Changing a nanobody at the surface of a Sulfolobus protein

A phenylalanine, flanked by a stretch of strand and loop, marks the site this nanobody covers on its target, a DUF3211 domain-containing protein from an unclassified Sulfolobus. Every structure and binding outcome here is a computer prediction, with no experiment behind it.

Target sequence: MRNRETEYQLFEVINVKPLIVKFSVKDENITLMFYLIPNLVRIEKDQVVSVVSSAIFSVFSDKPRFDDMCDPRKFINKTPIIPEITTIDEGGTEIRVNDKKIIKIKAKITNINVYSDLRDNLGNPCVNVSWIQSINVE

Starting nanobody: QVQLQESGGGLVQPGGSLRLSCAASGSISGVPQSGWYRQAPGKQREPVAISTSGGSTAYAEPVKGRFTISRDNAQNKVYLQMNSLKPEDTAVYYCWLLEFGEIRPSWGQGTQVTVSS

This is the structural model for those sequences.
Amino acid sequence: MRNRETEYQLFEVINVKPLIVKFSVKDENITLMFYLIPNLVRIEKDQVVSVVSSAIFSVFSDKPRFDDMCDPRKFINKTPIIPEITTIDEGGTEIRVNDKKIIKIKAKITNINVYSDLRDNLGNPCVNVSWIQSINVE
Amino acid sequence: QVQLQESGGGLVQPGGSLRLSCAASGSISGVPQSGWYRQAPGKQREPVAISTSGGSTAYAEPVKGRFTISRDNAQNKVYLQMNSLKPEDTAVYYCWLLEFGEIRPSWGQGTQVTVSS
């Protein structure tokens, strides 16, 4: 019978720098700031490190406007715009695990769906963000 | 942490005008977005106006053509000029600023505007 012991580790967040990307939709220039927030850190006996993180992001449009509110149920009936993304800053979150090891986690955005006819409460376009995480142990 | 204080509210007759002011505790230069919300009694807060650092503005439909948002970076203030006021404009008006690098805006405490005969 194969068993693995998995323990959650104590950690301290040293630094949270946003991943910053820019894109354009119909002459509207949009900046997205994306933050990785680590929730759980695990180390297996073979020293495989995994980090479970939450993502928080904000969107700034240079041409905000009011329209129908963001509602995921409305995405089904709307065709998104999928823009080309420019990375301005790769960002990253640094954590210290068990007062010893420094780990840096980074996100990479793989796709952004823009629903430019839907707006949040600050007039920015609604987006759906796809991303992956990478982990670097120093 | 920017702190915000609204002023300029009061009682005004229909068709009148008011100018709301929002004083920030720190520099508003480079603040990418700012705006105004309002909340009438028994209703949810609703957007009124947005201004960007680049000079773009947006207005909620009920106030278009009557309200004008502006900012004064030298005095660290945001303004809302309200003309042709109607009874349905009666609400507490809140200013907000969204600083670069922040996820959520900073909000003021609100100023009461009452439009009544």
């Amino acid at each position: 019978m194969r068993n693995r012991e998995t323990e959650y580790q104590l950690f301290e967040v040293i630094n949270v720098k946003p991943l910053i990307v820019k894109f354009s939709v119909k002459d509207e220039n949009i900046t997205l700031m994306f933050y990785l927030i680590p929730n759980l850190v695990r180390i297996e006996k073979d020293q495989v490190v995994s980090v479970v993180s939450s993502a928080i992001f904000s969107v700034f449009s240079d041409k905000p406007r009011f329209d129908d509110m963001c509602d995921p149920r409305k995405f089904i009936n709307k065709t998104p715009i999928i823009p080309e993304i420019t990375t301005i800053d790769e960002g990253g979150t640094e954590i210290r695990v068990n007062d010893k090891k420094i780990i840096k986690i980074k996100a990479k955005i793989t796709n952004i769906n823009v629903y430019s006819d839907l707006r949040d409460n600050l007039g920015n376009p609604c987006v759906n963000v796809s991303w992956i995480q990478s982990i670097n142990v120093e | 942490q920017v702190q915000l204080q609204e002023s300029g509210g009061g009682l005004v007759q229909p068709g009148g005008s008011l100018r709301l002011s929002c004083a920030a505790s720190g520099s508003i230069s480079g603040v990418p977005q700012s705006g105004w919300y309002r909340q009438a009694p028994g209703k949810q807060r609703e957007p009124v106006a947005i201004s960007t650092s680049g000079g773009s503005t947006a207005y909620a439909e009920p106030v278009k053509g009557r309200f004008t948002i502006s900012r004064d970076n030298a005095q660290n203030k945001v303004y809302l000029q309200m003309n042709s006021l109607k009874p349905e404009d009666t609400a507490v008006y809140y200013c907000w600023l969204l600083e670069f690098g922040e996820i959520r805006p900073s909000w003021g405490q609100g100023t009461q505007v009452t439009v009544s005969s």

Residues are numbered sequentially along each chain, not by an antibody scheme. Each trial makes one change to the working design, the best so far, and is compared with it.

Q: What does G101D do in the binder's CDR3?

A: It is predicted to be damaging. The glycine's backbone hydrogen bond to target Y35 disappears, and the aspartate only grazes target P18, M33 and Y35. The loop may need glycine's flexibility to make that bond, so glycine stays.

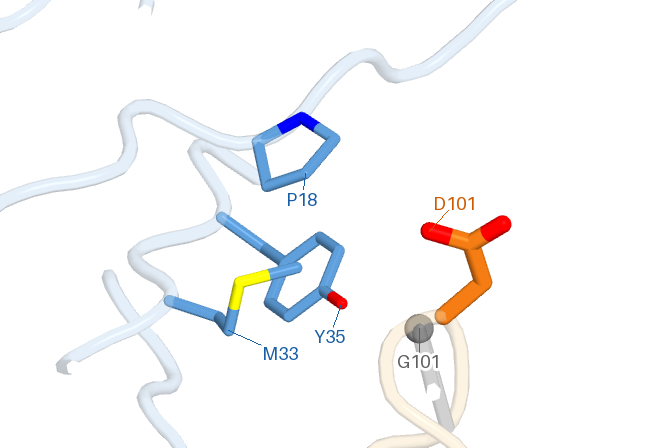
G101D beside target P18, M33 and Y35, with the old side chain gray, the new one orange and target residues blue. Only one of the repeated predictions is pictured each time, with dashes for its possible hydrogen bonds; the text follows the consensus of the predictions, so the two can differ.

Q: What does L98M do, also in CDR3?

A: It is predicted to stabilize the complex greatly, and joins the working design. Leucine rests against target F60, whereas methionine reaches both F60 and L122. Its longer, flexible chain probably fills the space between these hydrophobic residues better. Binder F100 also gains contact with F60, although binder I50 leaves L122 and binder S56 loses a hydrogen bond to the target's D62 backbone.

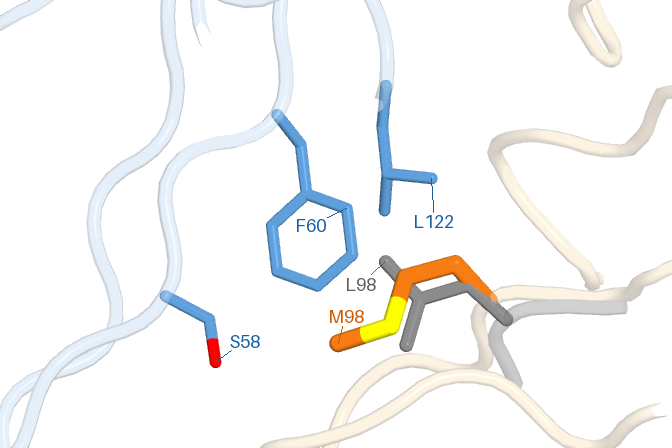
L98M with target S58, F60 and L122.

Q: How does S56V fare in CDR2?

A: The prediction is damaging, and serine remains. Serine skims target D62, K63 and P64, and valine skims just D62 and K63. A hydrophobic branch seems to find little to cover on this charged loop.

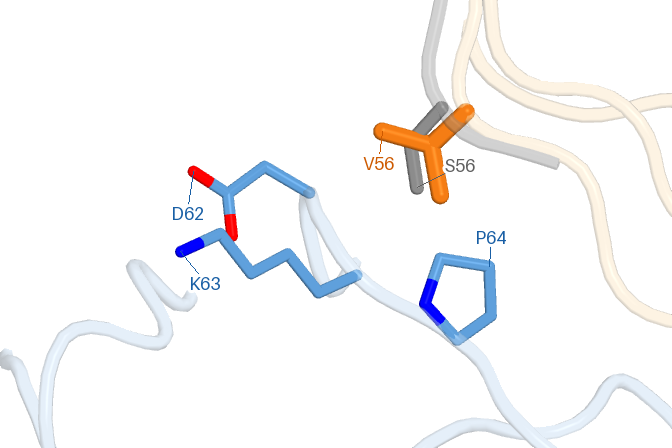
S56V near target D62, K63 and P64.

Q: What follows from I103E in CDR3?

A: The complex is predicted to be strongly destabilized, so the change is dropped. Isoleucine lies against target Y35 and I56, while glutamate keeps only I56, and binder P105 loses target L122. Placing a charge on this hydrophobic patch is probably costly, even with the bond from binder S56 to target D62 restored.

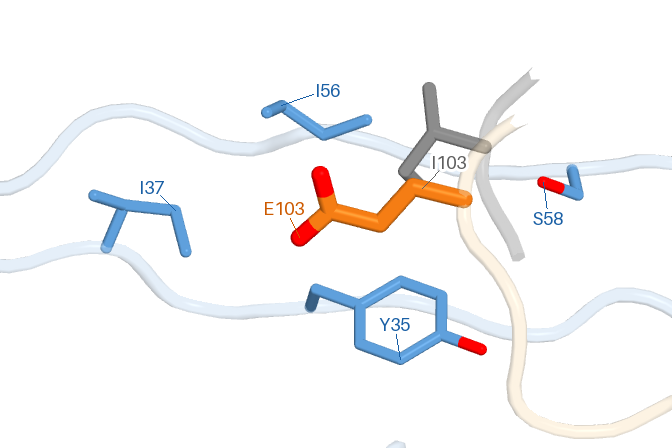
I103E among target Y35, I37, I56 and S58.

Q: What about S56Q in CDR2?

A: This is predicted to be damaging and is set aside. Glutamine settles against target K63, which serine only brushes, so the contacts do not explain the loss. Since valine also does worse, small size may matter here.

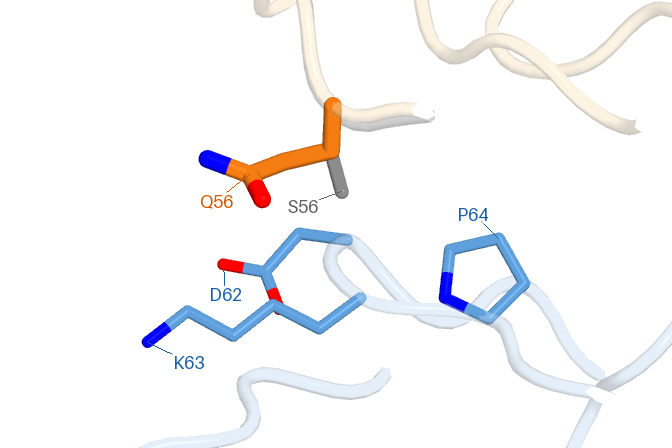
S56Q near target D62, K63 and P64.

Q: What does F100N do in CDR3?

A: It is predicted to be severely damaging, and phenylalanine stays. The ring covers target T31, M33 and F60, whereas asparagine holds no lasting contact, and binder M98 loses target L122 as well. A short polar side chain apparently cannot replace that broad nonpolar surface.

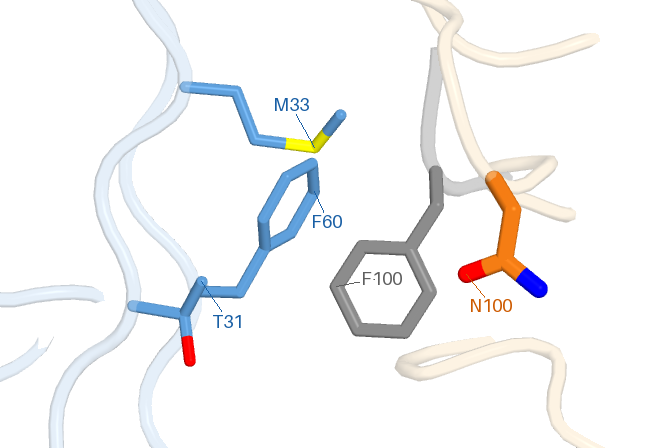
F100N with target T31, M33 and F60.

Q: How does E99D fare in CDR3?

A: It is predicted to be advantageous and is carried forward alongside M98. Both acids make only glancing contact with target F60, so the interface offers no clear explanation. The shorter side chain might favor a useful loop shape.

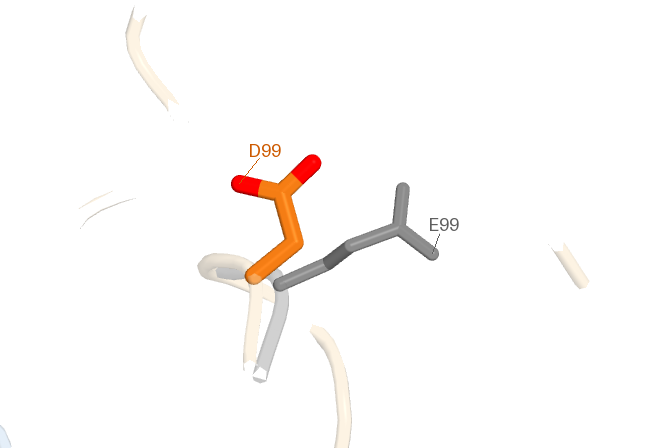
E99D, with no target residue close enough to be drawn.

Q: What follows from F100M in CDR3?

A: The change is predicted to destabilize the complex and is not kept. Methionine meets the same target residues as phenylalanine: T31, M33 and F60. It may cover them less fully than a flat, rigid ring does.

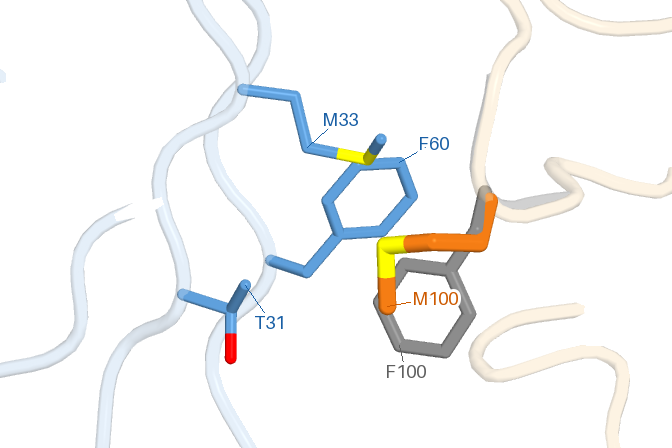
F100M with target T31, M33 and F60.

Q: What does I50V do in CDR2?

A: It is predicted to be tolerated, with no real gain, so isoleucine remains. Either side chain sits against target P64 and F66, suggesting that a slightly smaller hydrophobic group suffices. Nearby, binder T52 gains target D62, while binder A60 loses target F66.

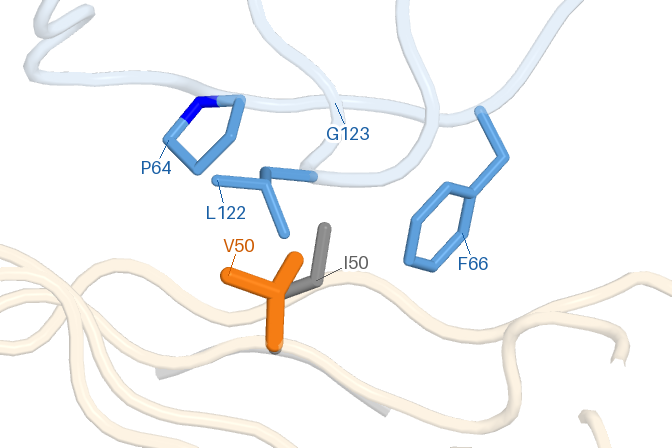
I50V with target P64, F66, L122 and G123.

Q: What about F100Y in CDR3?

A: The prediction is neutral, and the working design keeps phenylalanine. Tyrosine preserves the contacts with target T31, M33 and F60. Taken with the asparagine and methionine results, this suggests that the aromatic ring is what counts and that a hydroxyl adds little.

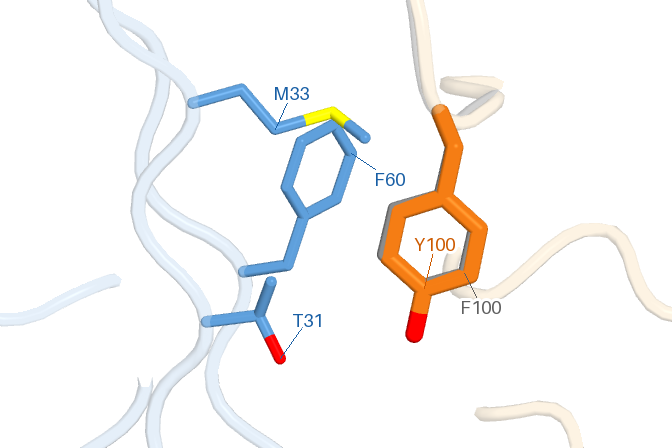
F100Y with target T31, M33 and F60.

Q: How does Q33R fare in CDR1?

A: It is predicted to be damaging, so glutamine stays. Glutamine leans on target F60 and hydrogen bonds to N124 and the S61 backbone. Arginine keeps F60 and N124 and reaches P64, but trades the S61 bond for one to the L122 backbone, while binder M98 loses L122. The longer, charged side chain may disturb a close fit.

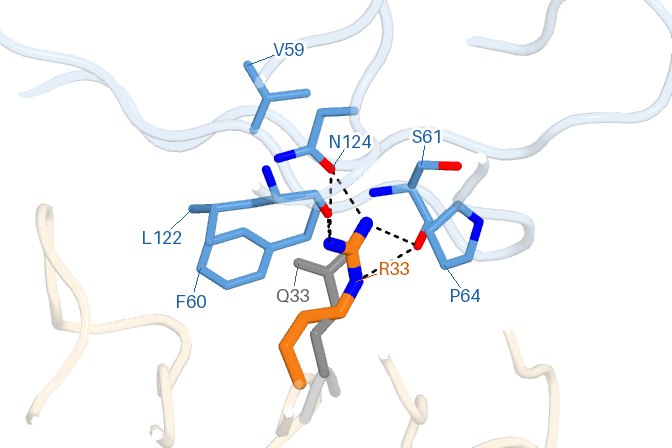
Q33R among target V59, F60, S61, P64, L122 and N124.

Q: What follows from W96M in CDR3?

A: Predicted binding is essentially unchanged, and tryptophan is retained. Methionine takes over the contact with target L122, so a ring does not seem essential. Elsewhere, binder S56 regains its bond to target D62, and binder A60 loses target F66.

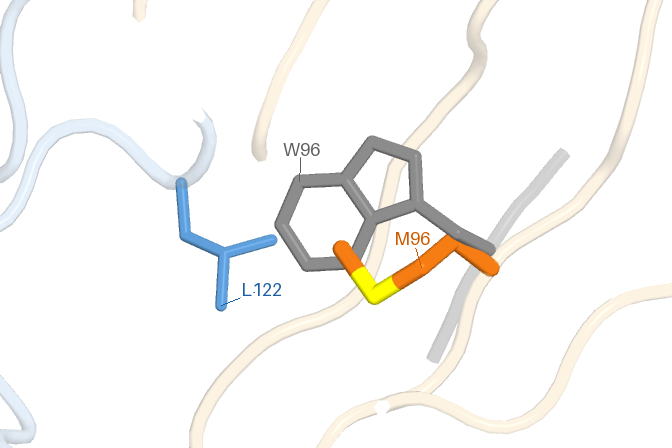
W96M beside target L122.

Q: What does E102N do in CDR3?

A: It is predicted to be tolerated but brings no advantage, so glutamate stays. Both residues hydrogen bond to target S58 through their own backbone, which probably explains why removing the charge matters so little.

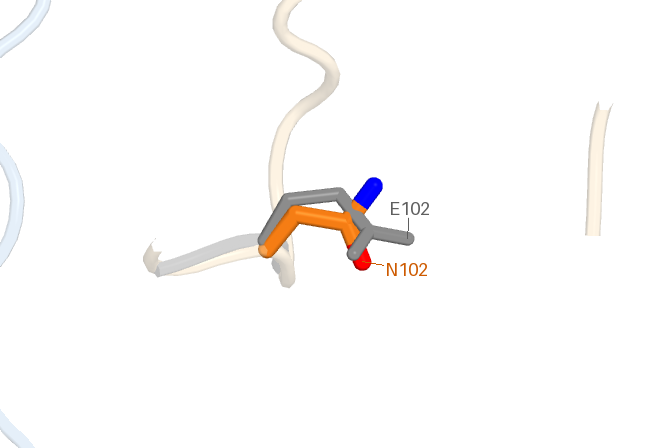
E102N, with no target residue close enough to be drawn.

Q: What about T52M in CDR2?

A: This is predicted to be highly damaging and is discarded. Threonine nestles against target P64, but with methionine the nanobody cannot be placed reliably on the target. Crowding by the longer side chain is plausible, though there are no dependable contacts to confirm it.

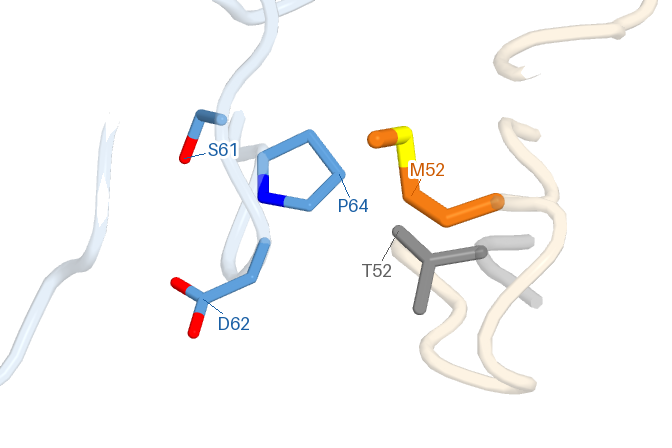
T52M near target S61, D62 and P64.

Q: How does E102R fare in CDR3?

A: It is predicted to be tolerated, leaving the working design as it is. The backbone bond to target S58 survives the charge reversal. With acidic, neutral and basic residues faring alike, this side chain appears to contribute little.

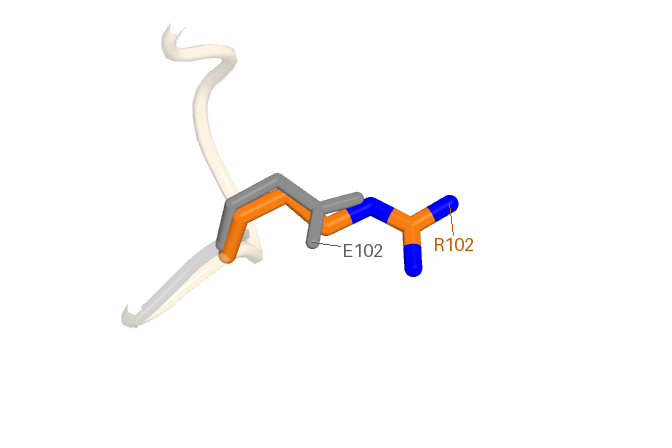
E102R, with no target residue close enough to be drawn.

Q: What follows from W96F in CDR3?

A: It is predicted to destabilize the complex, and tryptophan stays. Phenylalanine still touches target L122. Binder A60 loses target F66, but that also happens with the tolerated methionine, so the contacts do not account for the difference. Perhaps tryptophan and methionine can fill this space in a way that the smaller rigid ring cannot.

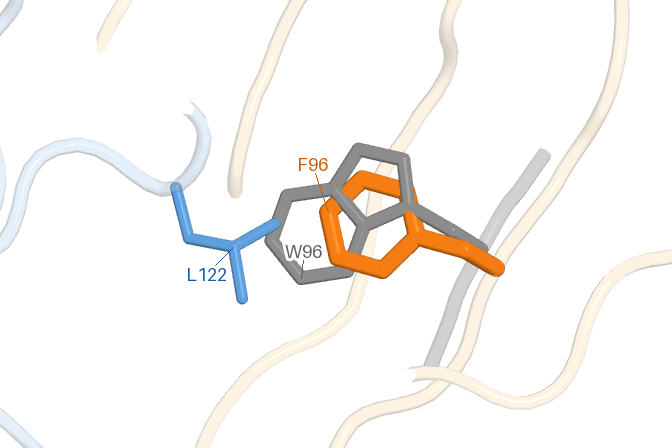
W96F beside target L122.

The best design overall carries L98M and E99D. It is predicted to bind far better than the starting nanobody, and its interface is modelled with confidence.

Final nanobody: QVQLQESGGGLVQPGGSLRLSCAASGSISGVPQSGWYRQAPGKQREPVAISTSGGSTAYAEPVKGRFTISRDNAQNKVYLQMNSLKPEDTAVYYCWLMDFGEIRPSWGQGTQVTVSS

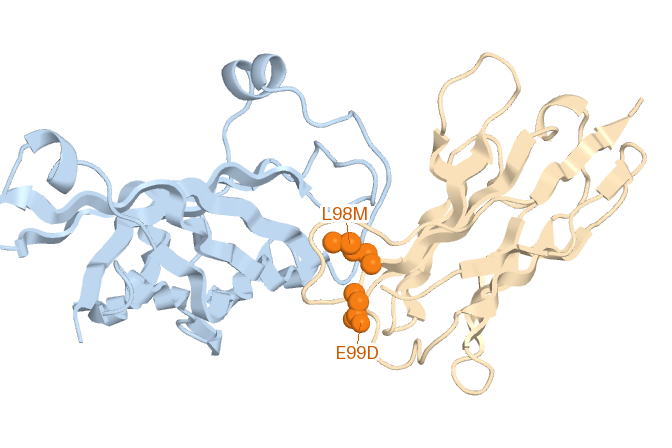
The final complex, with the target pale blue, the binder pale orange and the side chains that differ from the start as orange spheres.

What this target wants, according to the predictions, is close hydrophobic cover around its F60 and L122. On the binder, they favor methionine at 98 to bridge the two, an aromatic ring at 100 over target T31, M33 and F60, and tryptophan or methionine at 96. They also favor isoleucine at 103 against target I56, isoleucine or valine at 50 against target P64 and F66, and the compact threonine at 52.

Among the binder's other positions, glutamine at 33 suits target S61 and N124, aspartate is preferred to glutamate at 99, and 102 accepts varied polar side chains. Binder P32, Y37, P47, A60 and P105 also touch the target but are untested. The predictions argue against an acid at 101 or 103, a non-aromatic residue at 100, phenylalanine at 96, arginine at 33, and larger side chains at 52 or 56.